The target was an HPt domain-containing protein from Actinomycetes.

Target sequence: MTEQPVHDAVAALWERFRPLVSSRIETLERFAEGDPRLGAGEAARAAHNLAGALGSYGRHDGSRTARRIEQALRADTPLPEAWLRNEVARLRAEVQ

Starting antibody Fv, numbered sequentially along each chain: VH: QVQLVQSGAEVKKPGSSVKVSCKASGYTFSTAGVHWVRQAPGQGLEWIGYIHLFFEMTEYNQKFKDKATITADESTNTAYMELSSLRSEDTAVYYCARFRKYIDYWGQGTLVTVSS VL: DIQMTQSPSTLSASVGDRVTITCSASSSISDLHWYQQKPGKAPKLLIYTTSNLASGVPARFSGSGSGTEFTLTISSLQPDDFATYYCHQFNWKTGTFGQGTKVEVK

In silico complex, binder last:
Amino acid sequence: MTEQPVHDAVAALWERFRPLVSSRIETLERFAEGDPRLGAGEAARAAHNLAGALGSYGRHDGSRTARRIEQALRADTPLPEAWLRNEVARLRAEVQ
Amino acid sequence: QVQLVQSGAEVKKPGSSVKVSCKASGYTFSTAGVHWVRQAPGQGLEWIGYIHLFFEMTEYNQKFKDKATITADESTNTAYMELSSLRSEDTAVYYCARFRKYIDYWGQGTLVTVSS
Amino acid sequence: DIQMTQSPSTLSASVGDRVTITCSASSSISDLHWYQQKPGKAPKLLIYTTSNLASGVPARFSGSGSGTEFTLTISSLQPDDFATYYCHQFNWKTGTFGQGTKVEVK
């Protein structure tokens, strides 16, 4: 049994979902830059959806990064702004 | 019932090192940071630095960057601060203190005495 | 690097006095926290985030300020309030205590 057809299917799914993933990362980027129209709940939902989607596409580093961002956004602790910016940049890089 | 329990008092010679422990209980250890703060006899509070495991951050007061090393072990819920090259002016009570945004719980303090 | 300067360093007062302690930052900060310490004891949280009383702190304590200037006020000093008070700022890169204000019996 070759793994070629499964690998090709996952790669094709990834290419179709890239624009959605990029749009959700953009939401996190705007939140990290202080966009007053975005709340922590909306950002946490974007991170949640990214964690699930990236895990499904085999992007496990990106999934873990998105999960860390979600956990920070849902915590009752104010998060360090520099940490958030760095994690969102890491997430962007991991999905390229 | 957050609790921070520090290791006992230490008497040390100049030039040696000491490692103070701070065992936390009553919360999920990685979700809050631990500050280290010292107070020399008759003096005010002096910030040494902190560690926060979730954010993977460790920062130091520049004064202590070559003196103190702050670490933590999530498996034992324990933060550590090691002081190197001890001098008599390092004689102080050393506190650990939990923080999320601000310090809300303090350890009982550990007296470190440096004398010949 | 942010410096915190408390004023006064020592304050002599009588029971019933209104006491005001100031904390000045060398550059603008978002929030300030106040701690009370009695001899031989660890500090305890008094006021967090500039103006919020910690649990169990009497209503005679209040905090205010913004930017670089912050105050702690005790509206009517009680015997239990003779202690040393510290302001503290924390911004994830540095944490700075003021040098302390000792409130002692006149």

Every structure and binding outcome described here was predicted by computation, not measured.

## Step 1: Heavy F54L, F55Y and R100I

In CDR-H2, heavy Phe54 lay against target Arg68, Gln71, Ala72 and Trp83, all helical residues. Heavy Phe55 touched target Leu79, Pro80 and Trp83, with a backbone hydrogen bond to Trp83. In CDR-H3, heavy Arg100 met the target loop at Thr77. When F54L, F55Y and R100I were introduced, predicted binding declined.

The variant could not be placed reliably on the target. Leucine may have covered the helices less well than a flat ring, but the three mutations were not separated. The starting antibody remained the working design.

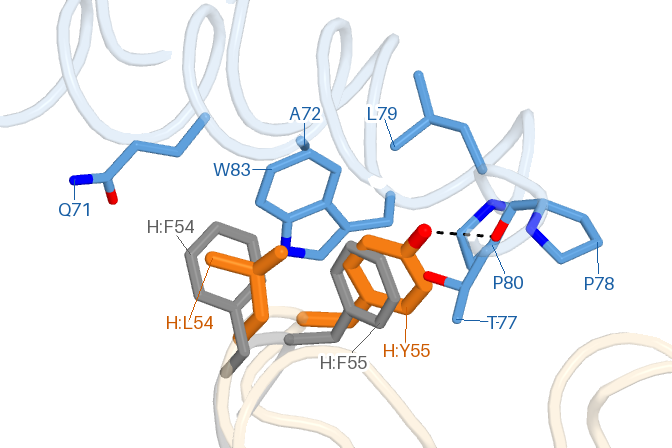
Heavy F54L and F55Y near target Gln71, Ala72, Pro80 and Trp83, with old side chains gray, new ones orange and target residues blue. Only one of the repeated predictions is pictured each time, with dashes for its possible hydrogen bonds; some don't hold up in repeat predictions, and the text doesn't count them.

## Step 2: Heavy F55Y and R100H

F55Y added a hydroxyl to the heavy-chain ring facing target Leu79, Pro80 and Trp83, while R100H replaced the arginine on target Thr77. With these mutations made, modelled recognition improved, and both entered the working design.

Heavy Tyr55 kept target Pro80 and Trp83 but lost Leu79 and the hydrogen bond, and heavy His100 still touched Thr77. Light Trp92 reached target Leu79. Heavy Lys101 moved from target Pro78 to Thr77 and formed a salt bridge with Asp76, a charge pairing that may have contributed to the gain.

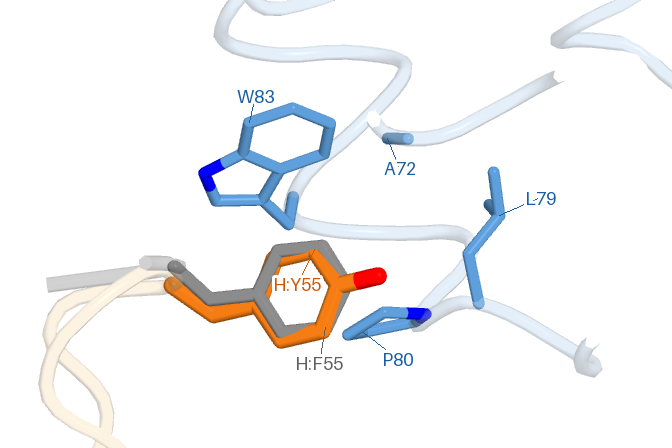
Heavy F55Y with target Ala72, Leu79, Pro80 and Trp83.

## Step 3: Heavy F54A and Y55Q

Heavy Phe54 now touched target Gln71 and Trp83 and made a backbone hydrogen bond to Arg68, while heavy Tyr55 covered target Pro80 and Trp83. The variant carrying F54A and Y55Q was predicted to be a far weaker binder than the working design and was dropped.

No dependable pose emerged. Aromatic rings fit well against proline and tryptophan, and a methyl group and a flexible amide probably could not replace that surface.

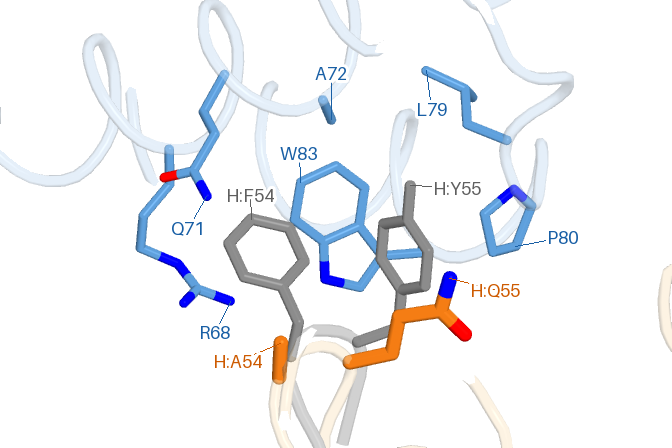
Heavy F54A and Y55Q overlaid on the earlier pose, near target Arg68, Gln71, Pro80 and Trp83.

## Step 4: Heavy F54S and light W92N

Heavy Phe54 sat against the target helices, and light Trp92, in CDR-L3, rested on target Leu79 and Pro80. Carrying heavy F54S and light W92N, the antibody was expected to bind far less readily, and neither mutation was kept.

Its position on the target was uncertain. Small polar side chains had replaced two large rings, which likely removed nonpolar contact from both the helices and the loop.

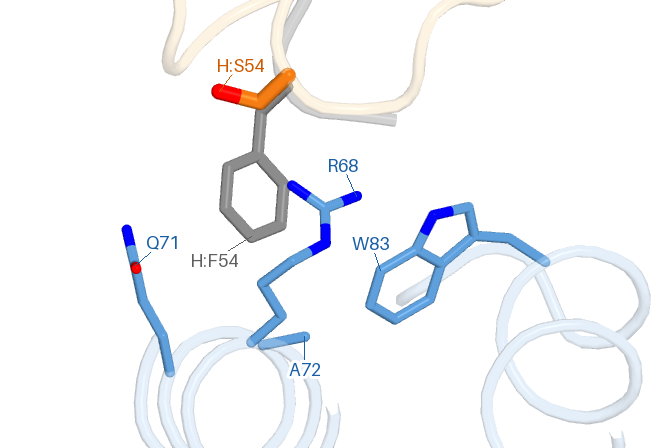
Heavy F54S overlaid on the earlier pose, with target Arg68, Gln71, Ala72 and Trp83.

## Step 5: Heavy Y55Q and M57Q

Heavy Tyr55 touched target Pro80 and Trp83, and heavy Met57 had touched Pro80 in the starting complex. In silico, Y55Q with M57Q sharply lowered affinity, so the working design stood.

Although heavy Phe54 was intact, no convincing pose was found. That ring alone was apparently insufficient, and two amides may have been too polar for the patch around target Pro80.

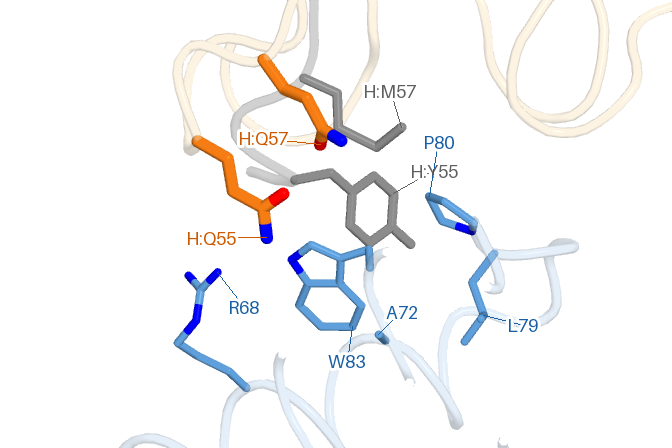
Heavy Y55Q and M57Q overlaid on the earlier pose, near target Leu79, Pro80 and Trp83.

## Step 6: Heavy F54Y, Y55M and M57L

These mutations kept a largely hydrophobic character at heavy Phe54 and Tyr55, which shared target Trp83, and at heavy Met57, originally on target Pro80. When they were introduced, predicted binding fell steeply, and they were discarded.

The complex could not be modelled with confidence. Side-chain shape probably mattered as well as hydrophobicity, though no single mutation could be blamed.

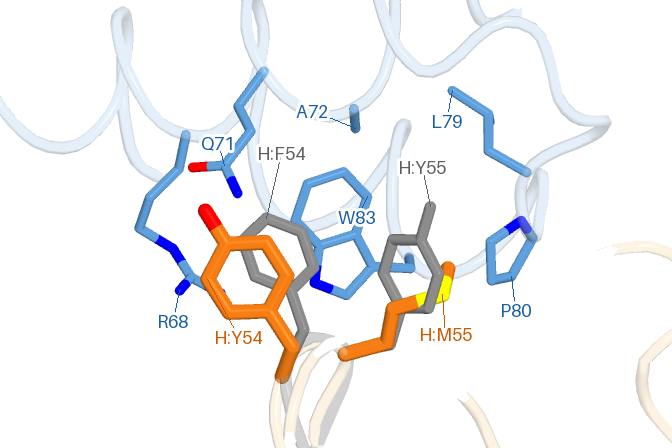
Heavy F54Y and Y55M overlaid on the earlier pose, near target Arg68, Gln71, Pro80 and Trp83.

## Step 7: Heavy F54H and H100Y

One ring was exchanged for another at heavy Phe54, beside target Gln71 and Trp83, and at heavy His100, beside target Thr77. With F54H and H100Y made, computed recognition deteriorated greatly, and the pair was left behind.

There was no reliable pose to inspect. Histidine is smaller and more polar than phenylalanine and may have suited the helices poorly, although the bulkier heavy Tyr100 could also have interfered.

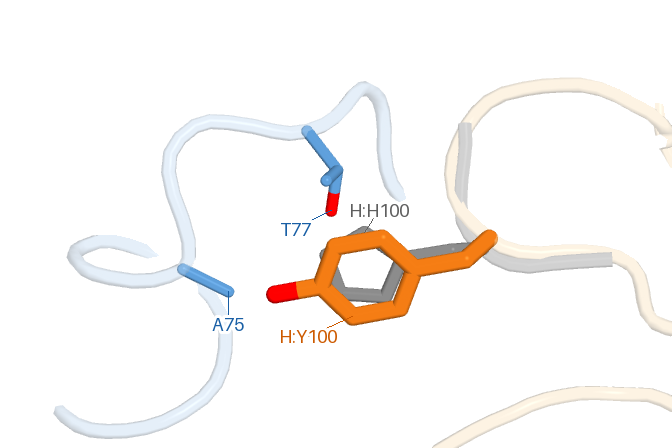
Heavy H100Y overlaid on the earlier pose, with target Ala75 and Thr77.

## Step 8: Heavy G33L and H100K

Heavy Gly33, in CDR-H1, had no consistent target contact, and heavy His100 touched target Thr77. The variant with G33L and H100K was a stronger predicted binder and became the working design.

Heavy Lys100 stayed on target Thr77, heavy Leu33 made no lasting contact, and heavy Tyr55 gained target Ala72. These contacts explained little. Leucine might have steadied the binder's loops, or lysine's charge might have suited the nearby target Asp76.

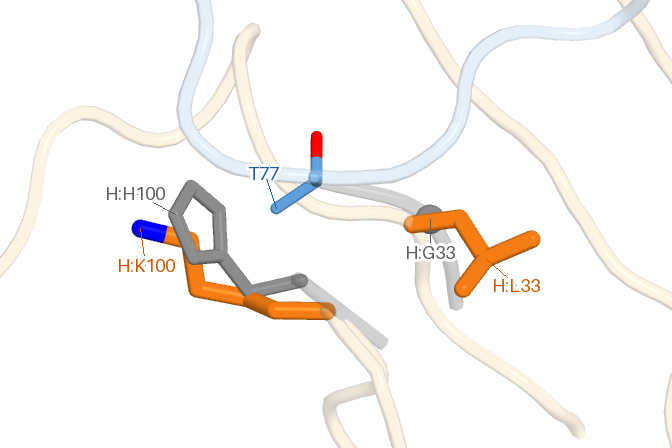
Heavy G33L and H100K with target Thr77.

## Step 9: Heavy H52F, light N91S and G95S

Heavy His52, in CDR-H2, and light Asn91 and Gly95, in CDR-L3, all lacked stable contact with the target. Bearing the three mutations, the antibody was predicted to bind more readily, and all were carried forward.

Heavy Phe52 settled against target Thr77 and Pro78, while neither light-chain serine engaged the target steadily. The pose shifted: heavy Thr31 reached target Thr77, heavy Phe54 left target Gln71 and Trp83 for Ala75 and Thr77, and heavy Lys100 came off Thr77. A less polar ring plausibly suited target Pro78, but the serines could have helped indirectly.

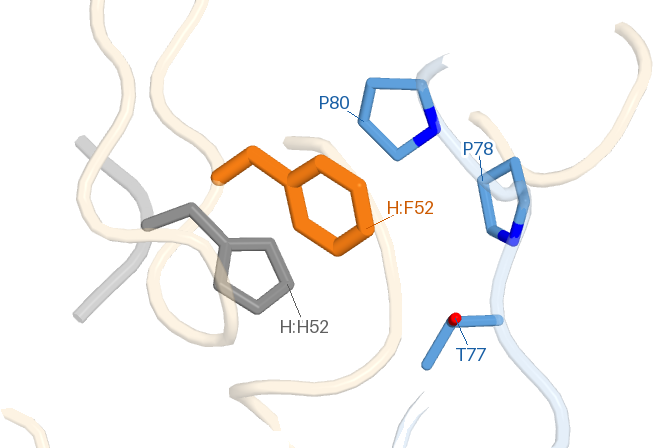
Heavy H52F with target Thr77, Pro78 and Pro80.

## Step 10: Heavy T31L and K100R

Heavy Thr31 touched target Thr77, while heavy Lys100 now formed a salt bridge with target Asp76 and a hydrogen bond to its backbone. In silico, T31L with K100R raised affinity, and both joined the working design.

Heavy Leu31 lay against target Ala75. Heavy Arg100 kept the salt bridge, hydrogen-bonded to the backbone of target Ala75 and touched Thr77. Heavy Phe54 returned from target Ala75 and Thr77 to Arg68, Gln71 and Trp83, while heavy Phe52 eased off target Pro78. Leucine's nonpolar match with alanine and arginine's several hydrogen-bond donors may both have helped.

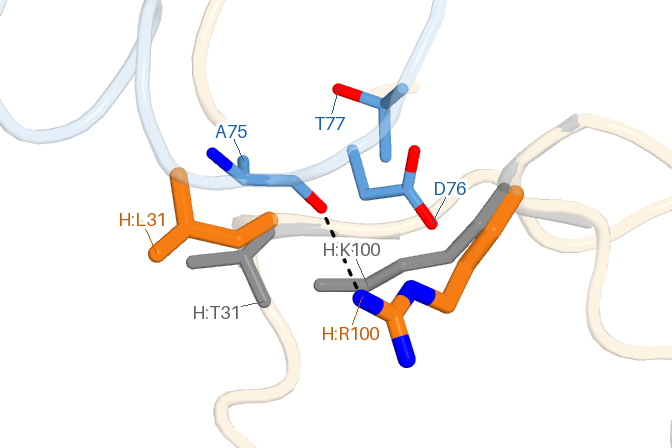
Heavy T31L and K100R with target Ala75, Asp76 and Thr77, the old binder overlaid on the new pose.

## Step 11: Heavy F52A and F99V

Heavy Phe52 only grazed target Thr77 and Pro78, whereas heavy Phe99, in CDR-H3, pressed against Pro78. When F52A and F99V were introduced, modelled binding declined sharply, and the working design was retained.

Neither smaller residue held contact with the target. Light Trp92 gained a hydrogen bond to the backbone of target Pro78, but this apparently could not offset the loss of aromatic surface around that proline.

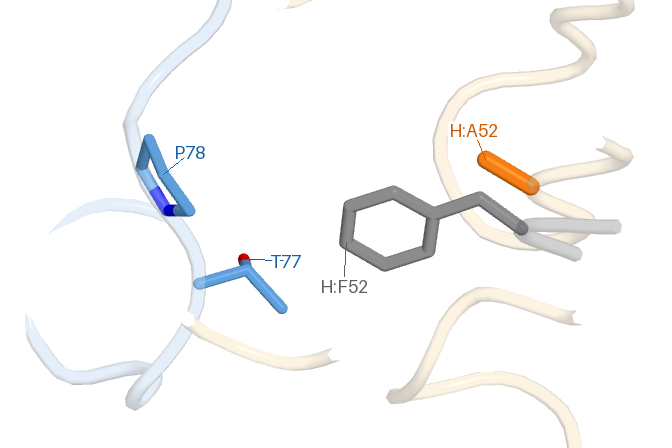
Heavy F52A with target Thr77 and Pro78.

## Step 12: Heavy A32V and F54A

Heavy Ala32 brushed target Thr77, and heavy Phe54 contacted target Arg68, Gln71, Ala72 and Trp83. With A32V and F54A made, predicted recognition became far poorer, and neither was adopted.

No trustworthy pose was obtained, as with every earlier replacement of heavy Phe54. That pattern suggested a need for the phenyl ring, although crowding by valine could not be excluded.

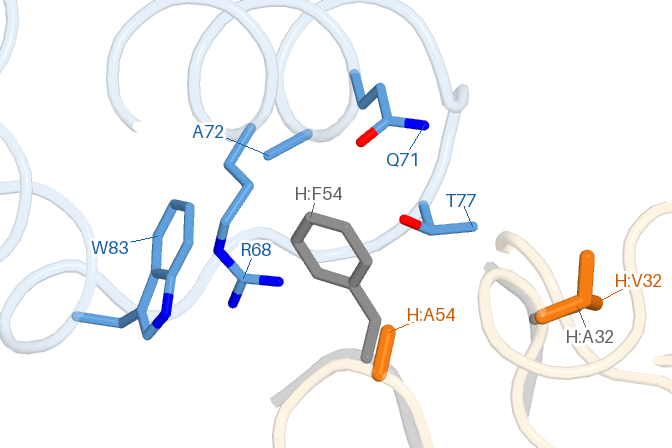
Heavy A32V and F54A overlaid on the earlier pose, near target Arg68, Gln71, Thr77 and Trp83.

## Step 13: Heavy F99L and light W92V

Heavy Phe99 rested on target Pro78, and light Trp92 spanned target Pro78, Leu79 and Pro80. The variant with heavy F99L and light W92V was computed to be a much weaker binder and was set aside.

Heavy Leu99 had no persistent contact, and light Val92 only skimmed target Pro78. Both were still hydrophobic, so they probably lacked the reach and flat faces of the rings.

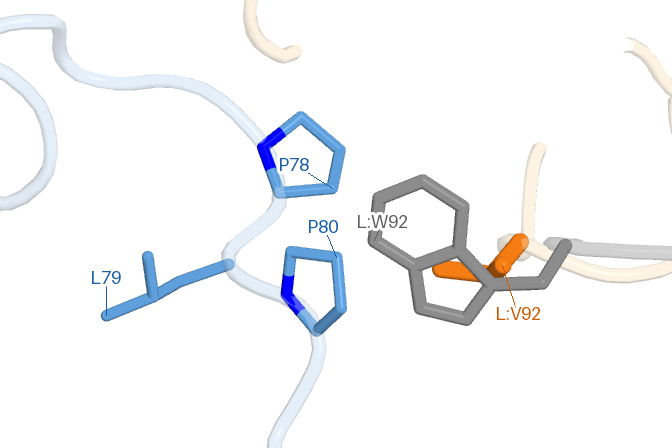
Light W92V with target Pro78, Leu79 and Pro80.

## Step 14: Heavy R100A and K101R

Heavy Arg100 and Lys101 both formed salt bridges with target Asp76, and Arg100 also engaged target Ala75 and Thr77. Carrying R100A and K101R, the antibody was expected to bind about as before, so the working design did not change.

Heavy Ala100 made only glancing contact with the target loop. Heavy Arg101 lay against target Asp76 and Thr77, keeping the salt bridge and hydrogen-bonding to the Thr77 backbone. Heavy Leu31 added a backbone hydrogen bond to target Thr77. These gains may have balanced the losses, suggesting that one well-placed positive charge could suffice.

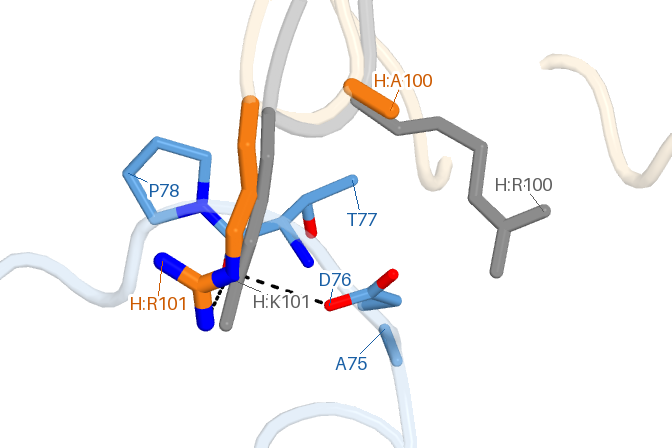
Heavy R100A and K101R with target Ala75, Asp76, Thr77 and Pro78.

## Step 15: Heavy L33G and F52H

Heavy Leu33 lightly touched target Pro78, and heavy Phe52 grazed target Thr77 and Pro78. L33G and F52H restored the starting residues. In silico, the pair greatly lowered affinity and was not kept.

Neither restored residue held a target contact. Heavy Phe99 and light Phe90 lost target Pro78, and heavy Lys101 gave up its salt bridge with target Asp76 and touched Pro78 instead. Heavy Met57 regained target Pro80. Heavy Leu33, Phe52 or both therefore seemed to hold neighboring side chains in place.

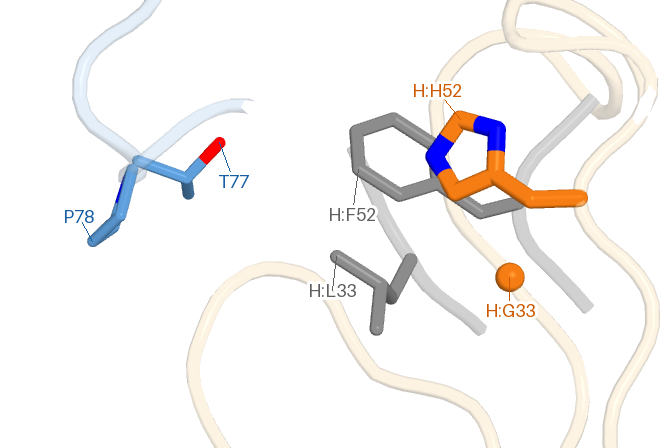
Heavy L33G and F52H with target Thr77 and Pro78.

## What this target wants from a binder

The best design came from step 10 and was predicted to bind far better than the start, with a confidently modelled interface. It carried heavy T31L, G33L, H52F and F55Y and light N91S and G95S, with heavy position 100 back at arginine.

Final sequence: VH: QVQLVQSGAEVKKPGSSVKVSCKASGYTFSLALVHWVRQAPGQGLEWIGYIFLFYEMTEYNQKFKDKATITADESTNTAYMELSSLRSEDTAVYYCARFRKYIDYWGQGTLVTVSS VL: DIQMTQSPSTLSASVGDRVTITCSASSSISDLHWYQQKPGKAPKLLIYTTSNLASGVPARFSGSGSGTEFTLTISSLQPDDFATYYCHQFSWKTSTFGQGTKVEVK

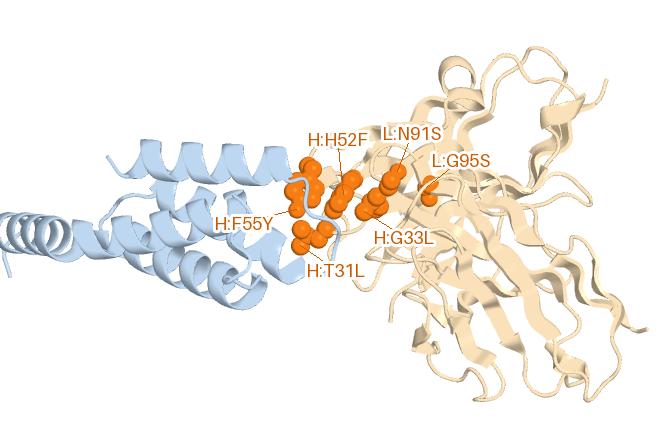
The whole final complex, with the target pale blue, the binder pale orange and side chains that differ from the start as orange spheres.

The predictions favored aromatic rings across most of the site. Heavy Phe54 covered target Arg68, Gln71, Ala72 and Trp83, and heavy Tyr55 covered target Pro80 and Trp83. Heavy Phe99 and light Phe90 met target Pro78, while light Trp92 stretched from Pro78 to Pro80. The models also favored positive charge at heavy 100 or 101 for target Asp76, and the best design placed nonpolar heavy Leu31 on target Ala75, with heavy Leu33 and Phe52 as likely supports.

The predictions argued against replacing heavy Phe54, even with tyrosine or histidine, and against trading the rings at heavy 55, heavy 99 or light 92 for nonaromatic side chains. They also disfavored removing hydrophobic bulk at heavy 33 and 52, however little it touched the target. Because mutations always came in groups, each single-position preference remained an inference.